The target is a family 2 glycosyl transferase from Pseudomonadota, or possibly one domain of it.

Target sequence: MAEVLVAGVYVANRPNTAAHVIHELASSRTHWVQQRWIGLAPDGIGSFDLPCTARVVTRPQPKFLLLDEVTQDAGRFDWILLCDDDVEFAPGFLDEFIHWVQRCDFALAQPARTSDSYIDHPIVQCLGGVSARRTRFVEIGPVVCIRRDAVPLLMPFGPKAGMGWGLDFIWPALLEQAGLRAGIIDAAPMAHRMRPAARSYDSSGANAVMADLLALSPHLSRDEAFLVLEAYT

The site comprises the target's last strand, L229 to T233, the hydrophobic loop F226 to V228 leading into it, and a second stretch around P122 to V130. A nearby target helix presents the charged pair R222 and D223. The binder is an 83-residue miniprotein that meets this surface with a short strand, three helices and their loops.

Starting binder sequence: GMKRIISSDEIPKFILDLKREYIGDDRESKEGKLLMKFFTALNIALILGGNKEAIDFVIDKFEEYKSAGYDASDYEKFLELVR

Modelled complex:
């Protein structure tokens, strides 16, 4: 039995799957799950009555600043799961996911994405013939899991983290220097098909933030990041 | 139960070299993303060695690349590598 902290932001003034996510992540049969969700309505309009709503924010704020505010005690939990408001899980997702993360000794992990999901990096697409893969790269969202011993390396995310772009190339370098492992869980995949990455805001600003962050930190190149090191069946 | 398949240090380096040779900096195009999928499938099939489902996945990603209209002739040799 493990203690799991779930942290997420749901955008209350648009369609989302947060109610489904909160319900499914609460249905663990083997773990104690605490969930802390931030209801975000940048225009002040929305409903914030979902269970596990820890904060309400009615103005624009970057996702990872909000996540830092509700995860200050992250070191007290065995697992920290960061989850967006637009994903779907099959029944029993959390127990199956944590089972494989523990079996593989991953300190940082994500579910693979179903084949009908939006795919930014082909390496994360769910593959036949495997249950899990050790990788150098794990996406920081829409779903990512951090083990307790990785918390001092990766959290707090910091004021420059913004939407998290770039962290997924920095985190592998930090983990590898500490002798910690990362990977993708194919046995408990996640569907991300409600909407693509936020194309409605200025991506040139986010790219500049990412470039600045990468210039100041040890990080992997894309070809180095996108390698499978081990596979488990 | 989970069973660990032993990785080889040579396989990730081999895949990295192939990605640099055949994709280079064109990783974000439609063609480049399809090749990244193919080489990821190849990566896994090589690590597992003889795993039928992993080999079928290599073939599936090869056919996906070909059905998108790209010339797949340069990559047929990698199908033979896993068969």
């Amino acid at each position: 039995m493990a203690e799991v902290l779930v942290a997420g932001v749901y955008v209350a003034n648009r369609p989302n799957t947060a109610a489904h996510v909160i319900h499914e992540l609460a249905s663990s049969r083997t773990h104690w799950v605490q969930q802390r969700w931030i209801g975000l309505a940048p225009d002040g309009i929305g409903s914030f009555d979902l269970p596990c709503t820890a904060r309400v924010v009615t103005r624009p704020q970057p996702k990872f600043l909000l996540l830092d505010e509700v995860t200050q005690d992250a070191g007290r939990f065995d697992w920290i799961l960061l989850c967006d408001d637009d994903v779907e899980f099959a029944p029993g997702f959390l127990d199956e996911f944590i089972h494989w993360v523990q079996r593989c000794d991953f300190a940082l992990a994500q579910p693979a994405r179903t084949s009908d999901s939006y795919i930014d990096h082909p390496i994360v697409q769910c593959l036949g013939g495997v249950s899990a893969r050790r990788t150098r790269f794990v996406e920081i969202g829409p779903v990512v899991c951090i083990r307790r011993d990785a918390v001092p390396l990766l959290m707090p995310f910091g004021p420059k983290a913004g939407m998290g772009w770039g962290l997924d190339f920095i985190w592998p370098a930090l983990l590898e220097q500490a002798g910690l492992r990362a990977g993708i869980i194919d046995a408990a995949p996640m569907a991300h098909r409600m909407r693509p990455a936020a194309r409605s805001y200025d991506s040139s600003g986010a790219n500049a933030v990412m470039a600045d962050l990468l210039a100041l930190s040890p990080h992997l190149s894309r070809d180095e990041a996108f390698l499978v090191l081990e596979a488990y069946t | 139960g989970m069973k660990r398949i032993i990785s080889s240090d040579e396989i990730p380096k081999f895949i990295l070299d192939l990605k640099r040779e055949y994709i280079g900096d064109d990783r974000e195009s439609k063609e480049g993303k399809l090749l990244m999928k193919f080489f990821t499938a190849l990566n896994i099939a090589l690590i597992l060695g003889g795993n039928k489902e992993a080999i079928d996945f290599v073939i599936d990603k090869f056919e996906e690349y070909k059905s998108a209209g790209y010339d797949a002739s340069d990559y047929e040799k990698f199908l033979e590598l896993v068969r």

All structures and outcomes here come from computed predictions of the interface, and none from measurement. Each trial edits the baseline, the best design up to that point.

## Trial 1: K19Q and R27Y

Together, K19Q and R27Y are predicted to be strongly beneficial. Binder position 19, in helix 1, moves its hydrogen bond from the backbone of target F226 to that of D223. Binder loop position 27 gives up a salt bridge to target D223 and lays its new ring against R222, D223 and F226. This trial cannot divide the credit, and both edits enter the baseline.

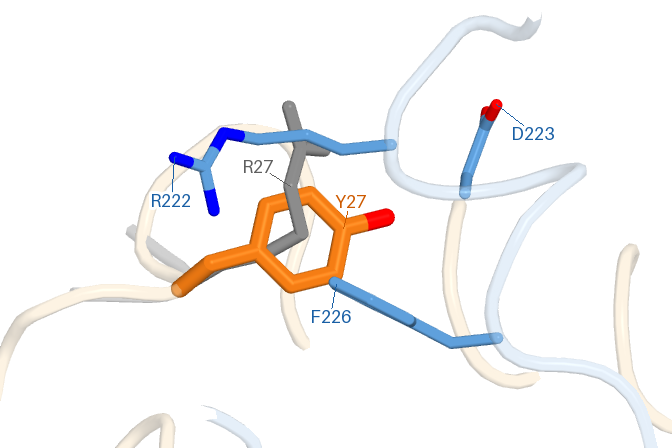
R27Y is shown with the old side chain in gray, the new in orange, and target R222, D223 and F226 in blue. Only one of the repeated predictions is pictured each time, with dashes for its possible hydrogen bonds; a bond that most other predictions lack is treated as absent in the text.

## Trial 2: T40S and E53A

The pair T40S and E53A is expected to hurt badly and is dropped. In binder helix 2, T40 rests on target I123, while E53 in helix 3 lies against target G128 and G129. The shorter replacements hardly reach these partners, so lost packing is a plausible cause.

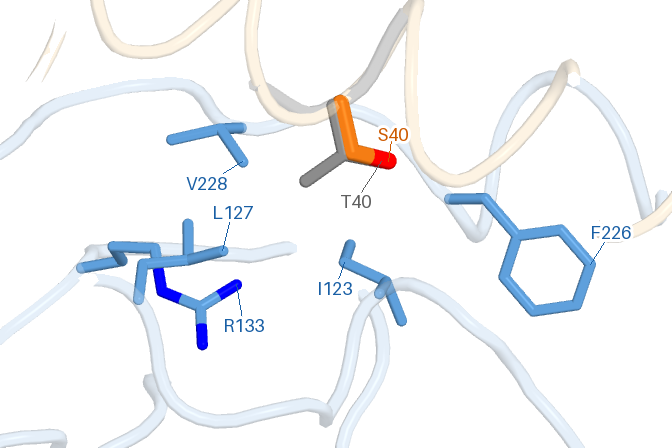
T40S is shown near target I123, L127 and F226.

## Trial 3: L16S

L16S is computed to be favorable and joins the baseline. In helix 1, serine keeps leucine's contact with target L227 but loses that with D223. Binder Q19 switches its hydrogen bond to the backbone of target F226, and binder Y27 gains one to target R222. Leucine's particular shape may fit poorly beside the acidic D223.

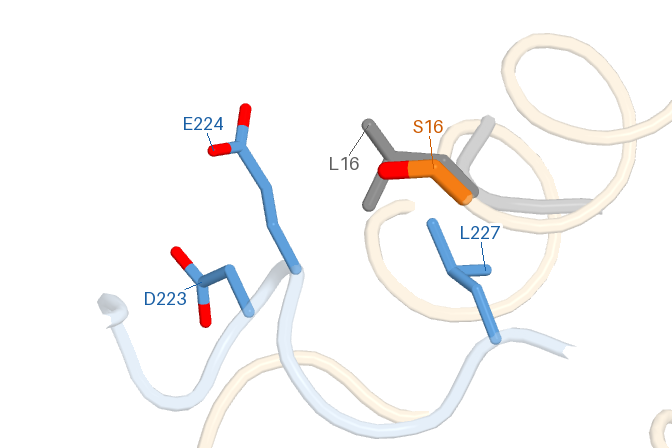
L16S appears beside target D223, E224 and L227.

## Trial 4: M36L

M36L is predicted to be neutral, so methionine stays. Either side chain reaches from helix 2 to target P122 and F226, suggesting that this nonpolar patch accepts hydrophobic residues of similar size.

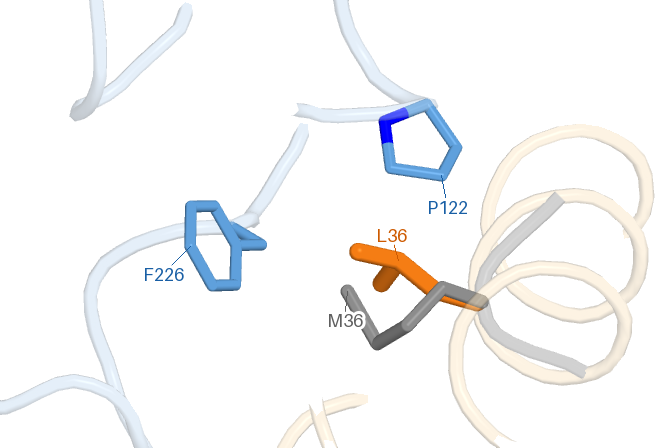
M36L is drawn with target P122 and F226.

## Trial 5: L48V

With L48V, the design is about as likely to bind as the baseline, by the model, and the edit is not kept. Leucine in helix 2 sits against target A231 and T233, which valine only grazes. Either that packing matters little, or a new backbone hydrogen bond between binder S7 and target L229 helps compensate.

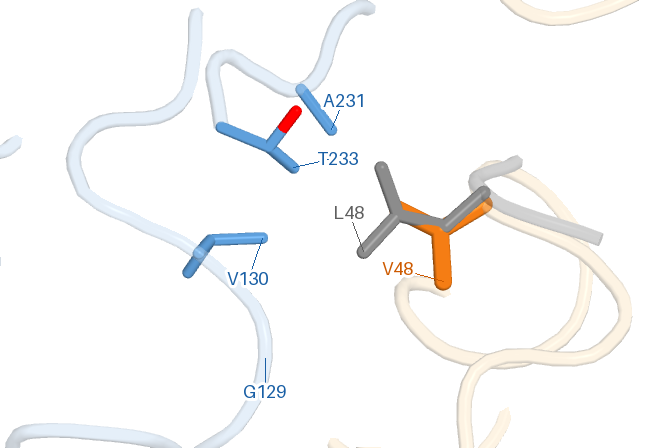
L48V is shown with target G129, V130, A231 and T233.

## Trial 6: P12Q and A54I

The design carrying P12Q and A54I is predicted to bind more weakly and is set aside. Glutamine in helix 1 meets target L229, as proline does. Isoleucine in helix 3 presses against target G129, which alanine only brushes, and binder K37 loses a hydrogen bond to target Q125. Added bulk may disturb the fit along this loop, though neither edit is isolated.

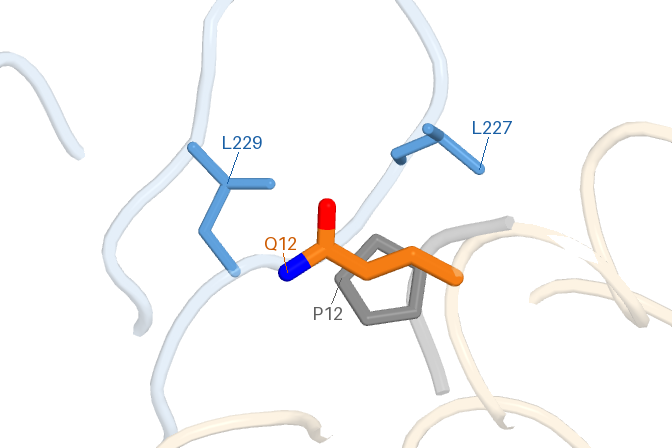
P12Q appears next to target L227 and L229.

## Trial 7: E28Y

E28Y is expected to make little difference, leaving the baseline unchanged. This binder loop residue trades a salt bridge with target R222 for a hydrogen bond to H121 and packing against H121 and Y201. The gains and the loss may roughly cancel.

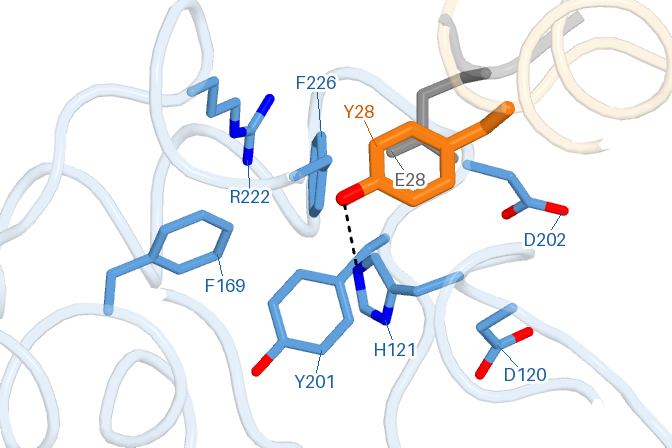
E28Y is drawn among target H121, Y201 and R222.

## Trial 8: I44W

I44W is computed to be highly unfavorable and is discarded. Isoleucine in helix 2 nestles against target L127, R133 and V228. Tryptophan loses V228 and reaches I123 and Q125, and the binder settles into a different position. The large ring probably cannot fit without displacing the surrounding interface.

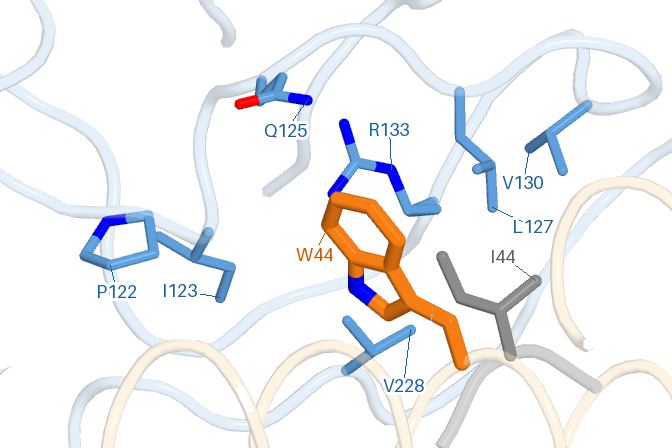
I44W is shown with target I123, Q125, L127, R133 and V228.

## Trial 9: Q19I and N51L

Combining Q19I with N51L is predicted to be strongly deleterious, and neither is kept. Isoleucine touches target D223, but its side chain cannot make glutamine's hydrogen bond to the F226 backbone. Binder loop position 51 has little target contact before or after. Suspicion therefore falls on position 19, although the pair cannot settle it.

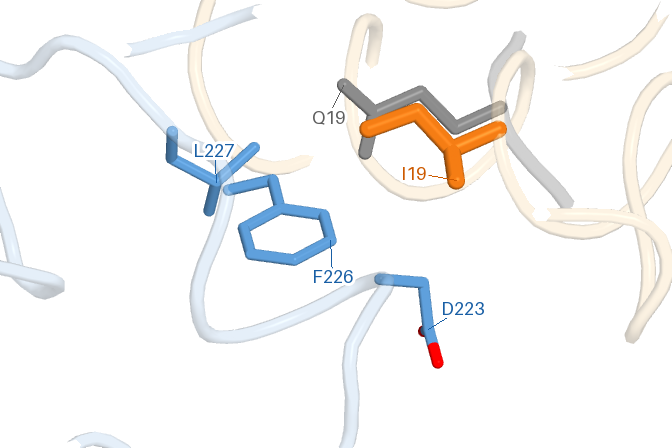
Q19I appears beside target D223, F226 and L227.

## Trial 10: K33H

K33H is computed to be neutral, and lysine remains. Histidine in helix 2 preserves the contact with target P122 but loses the hydrogen bond to the D120 backbone. That bond may be dispensable, or offset by a new salt bridge between binder E28 and target R199.

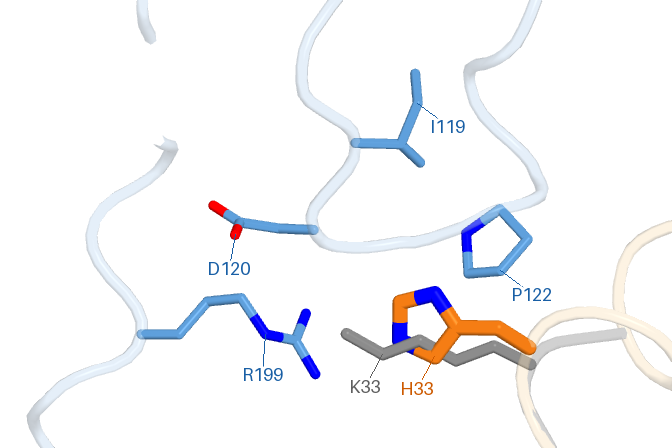
K33H is drawn with target D120, P122 and R199.

## Trial 11: Y27E

Y27E is expected neither to help nor to hurt, so tyrosine stays. A salt bridge to target R222 replaces the ring's packing and hydrogen bond with that same arginine. An aromatic side chain thus seems optional here, since an acidic one can engage the same partner.

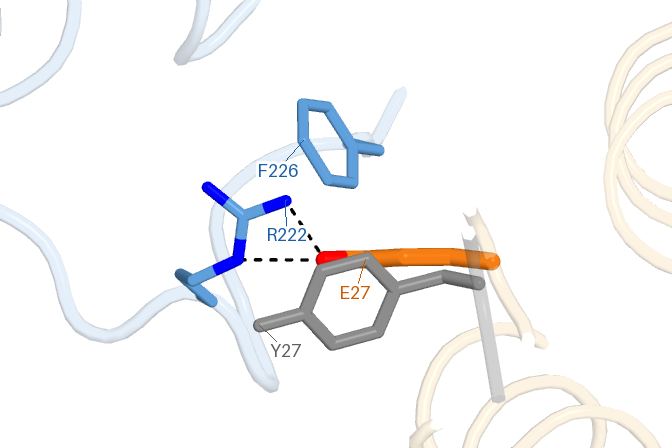
Y27E is shown near target R222 and F226.

## Trial 12: I44E

I44E makes the design far less likely to bind, by the model, and is rejected. The binder can no longer be placed reliably, so no new contacts can be described. A likely cause is the cost of burying a charge against target L127 and V228, even with R133 nearby.

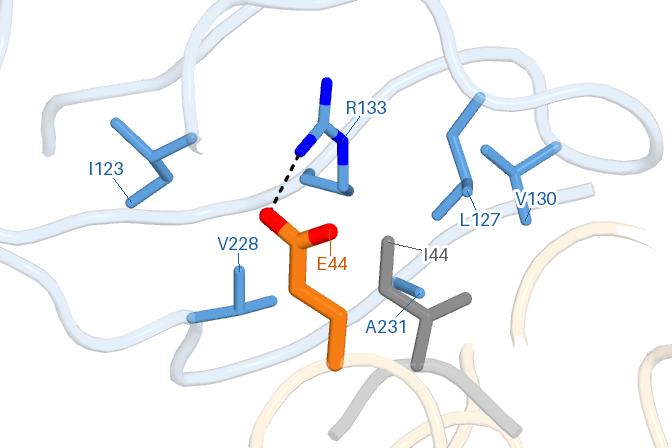
I44E is drawn with target L127, R133 and V228.

## Trial 13: E28Y and L48K

Together, E28Y and L48K are computed to be unfavorable, and the baseline stands. Tyrosine again reaches target H121 and Y201, now also touching D202 and R222, while lysine only skims leucine's partners, target A231 and T233. Because E28Y alone is neutral, L48K is the likelier cause. Valine loosens the same packing without penalty, which points to lysine's charge or length.

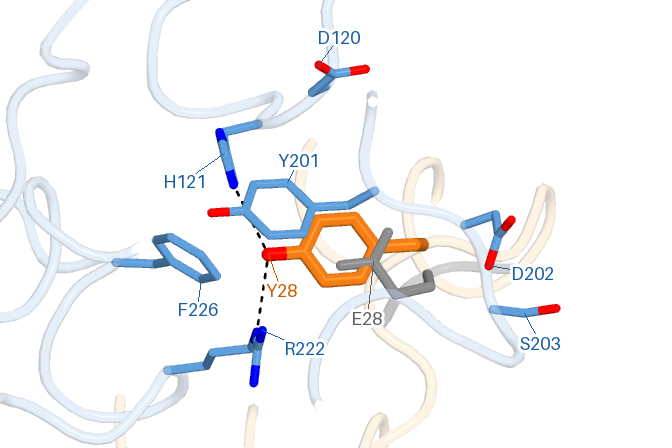
E28Y appears among target H121, Y201, D202 and R222.

## Trial 14: Q19K

With Q19K, which restores the starting residue, the design is predicted to bind far more weakly, so glutamine is retained. Both side chains hydrogen-bond to the backbone of target F226, and the contacts do not explain the difference. This single edit does suggest that glutamine contributes to the gain in trial 1.

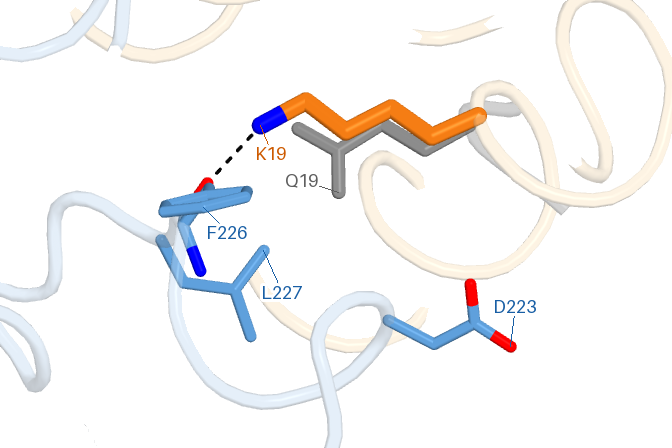
Q19K is shown beside target D223, F226 and L227.

## Trial 15: S16I

The prediction for S16I is neutral, and serine stays. Isoleucine keeps the contact with target L227 and adds one with E224. Since a branched hydrophobic residue does as well as serine, the gain in trial 3 cannot be put down simply to small size or polarity.

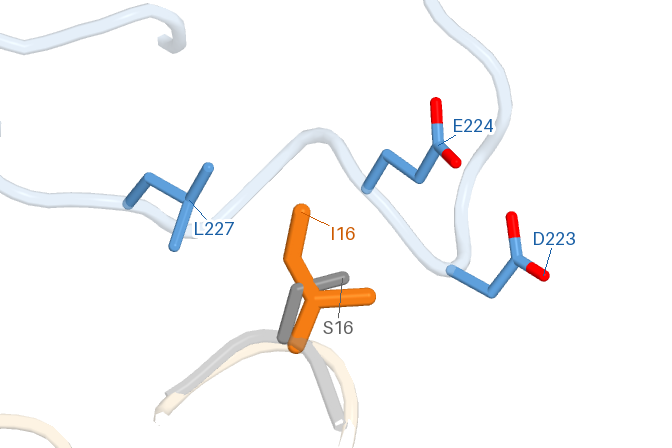
S16I is drawn with target D223, E224 and L227.

## Trial 16: P12Q and I44A

Pairing P12Q with I44A is expected to help, and both enter the baseline. Glutamine maintains the contact with target L229, while alanine gives up isoleucine's packing and only brushes target L127 and V130. Binder S7 gains a backbone hydrogen bond to target L229, but it also does so in the unfavorable trial 6. A smaller residue at 44 may let helix 2 sit more comfortably, though neither edit is tested alone.

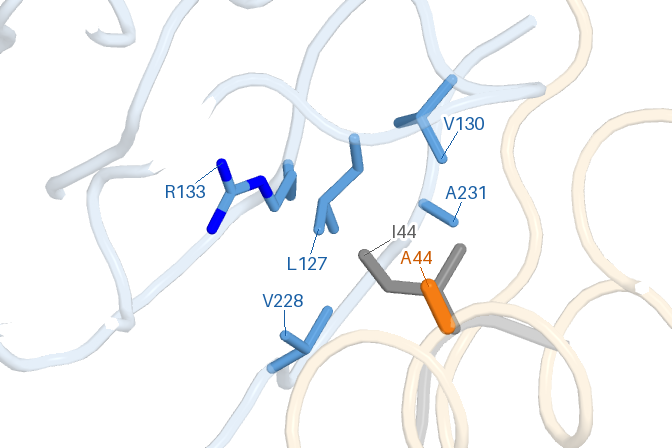
I44A appears with target L127, V130, R133 and V228.

## What the target wants

The best design overall carries P12Q, L16S, K19Q, R27Y and I44A. Its interface is modelled with confidence, and it is predicted to bind far more tightly than the start.

Final binder sequence: GMKRIISSDEIQKFISDLQREYIGDDYESKEGKLLMKFFTALNAALILGGNKEAIDFVIDKFEEYKSAGYDASDYEKFLELVR

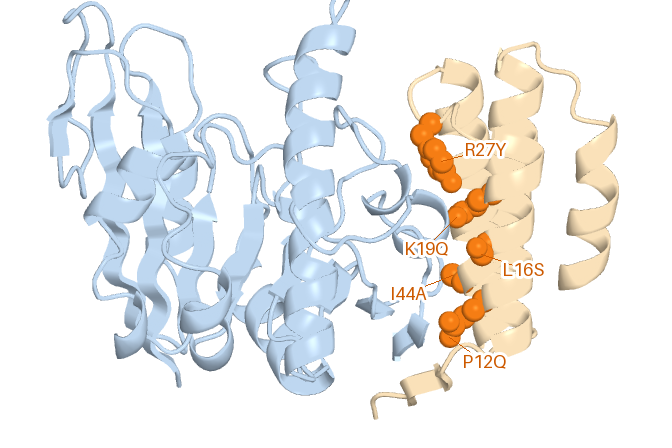
The final complex shows the target in pale blue and the binder in pale orange, with side chains that differ from the start as orange spheres.

The predictions favor a binder whose first strand pairs with the target's last through backbone hydrogen bonds, while binder M36, T40, I47 and F57 cover target P122, I123, L127, F226 and V228. Binder R20 and E28 supply opposite charges to target D223 and R222, respectively.

Among the binder positions tested, 19 and 44 show the clearest predicted preferences. Position 19 favors glutamine, a neutral hydrogen-bond donor facing the target backbone. Position 44 suits a small or medium nonpolar residue, either isoleucine or, alongside Q12, alanine. There is more freedom elsewhere: serine or isoleucine at 16, tyrosine or glutamate at 27 and 28, lysine or histidine at 33, methionine or leucine at 36, and leucine or valine at 48.

The predictions argue against lysine at 19, tryptophan or glutamate at 44, leucine at 16 and probably lysine at 48. They also disfavor three pairs whose members remain unseparated: T40S with E53A, P12Q with A54I, and Q19I with N51L.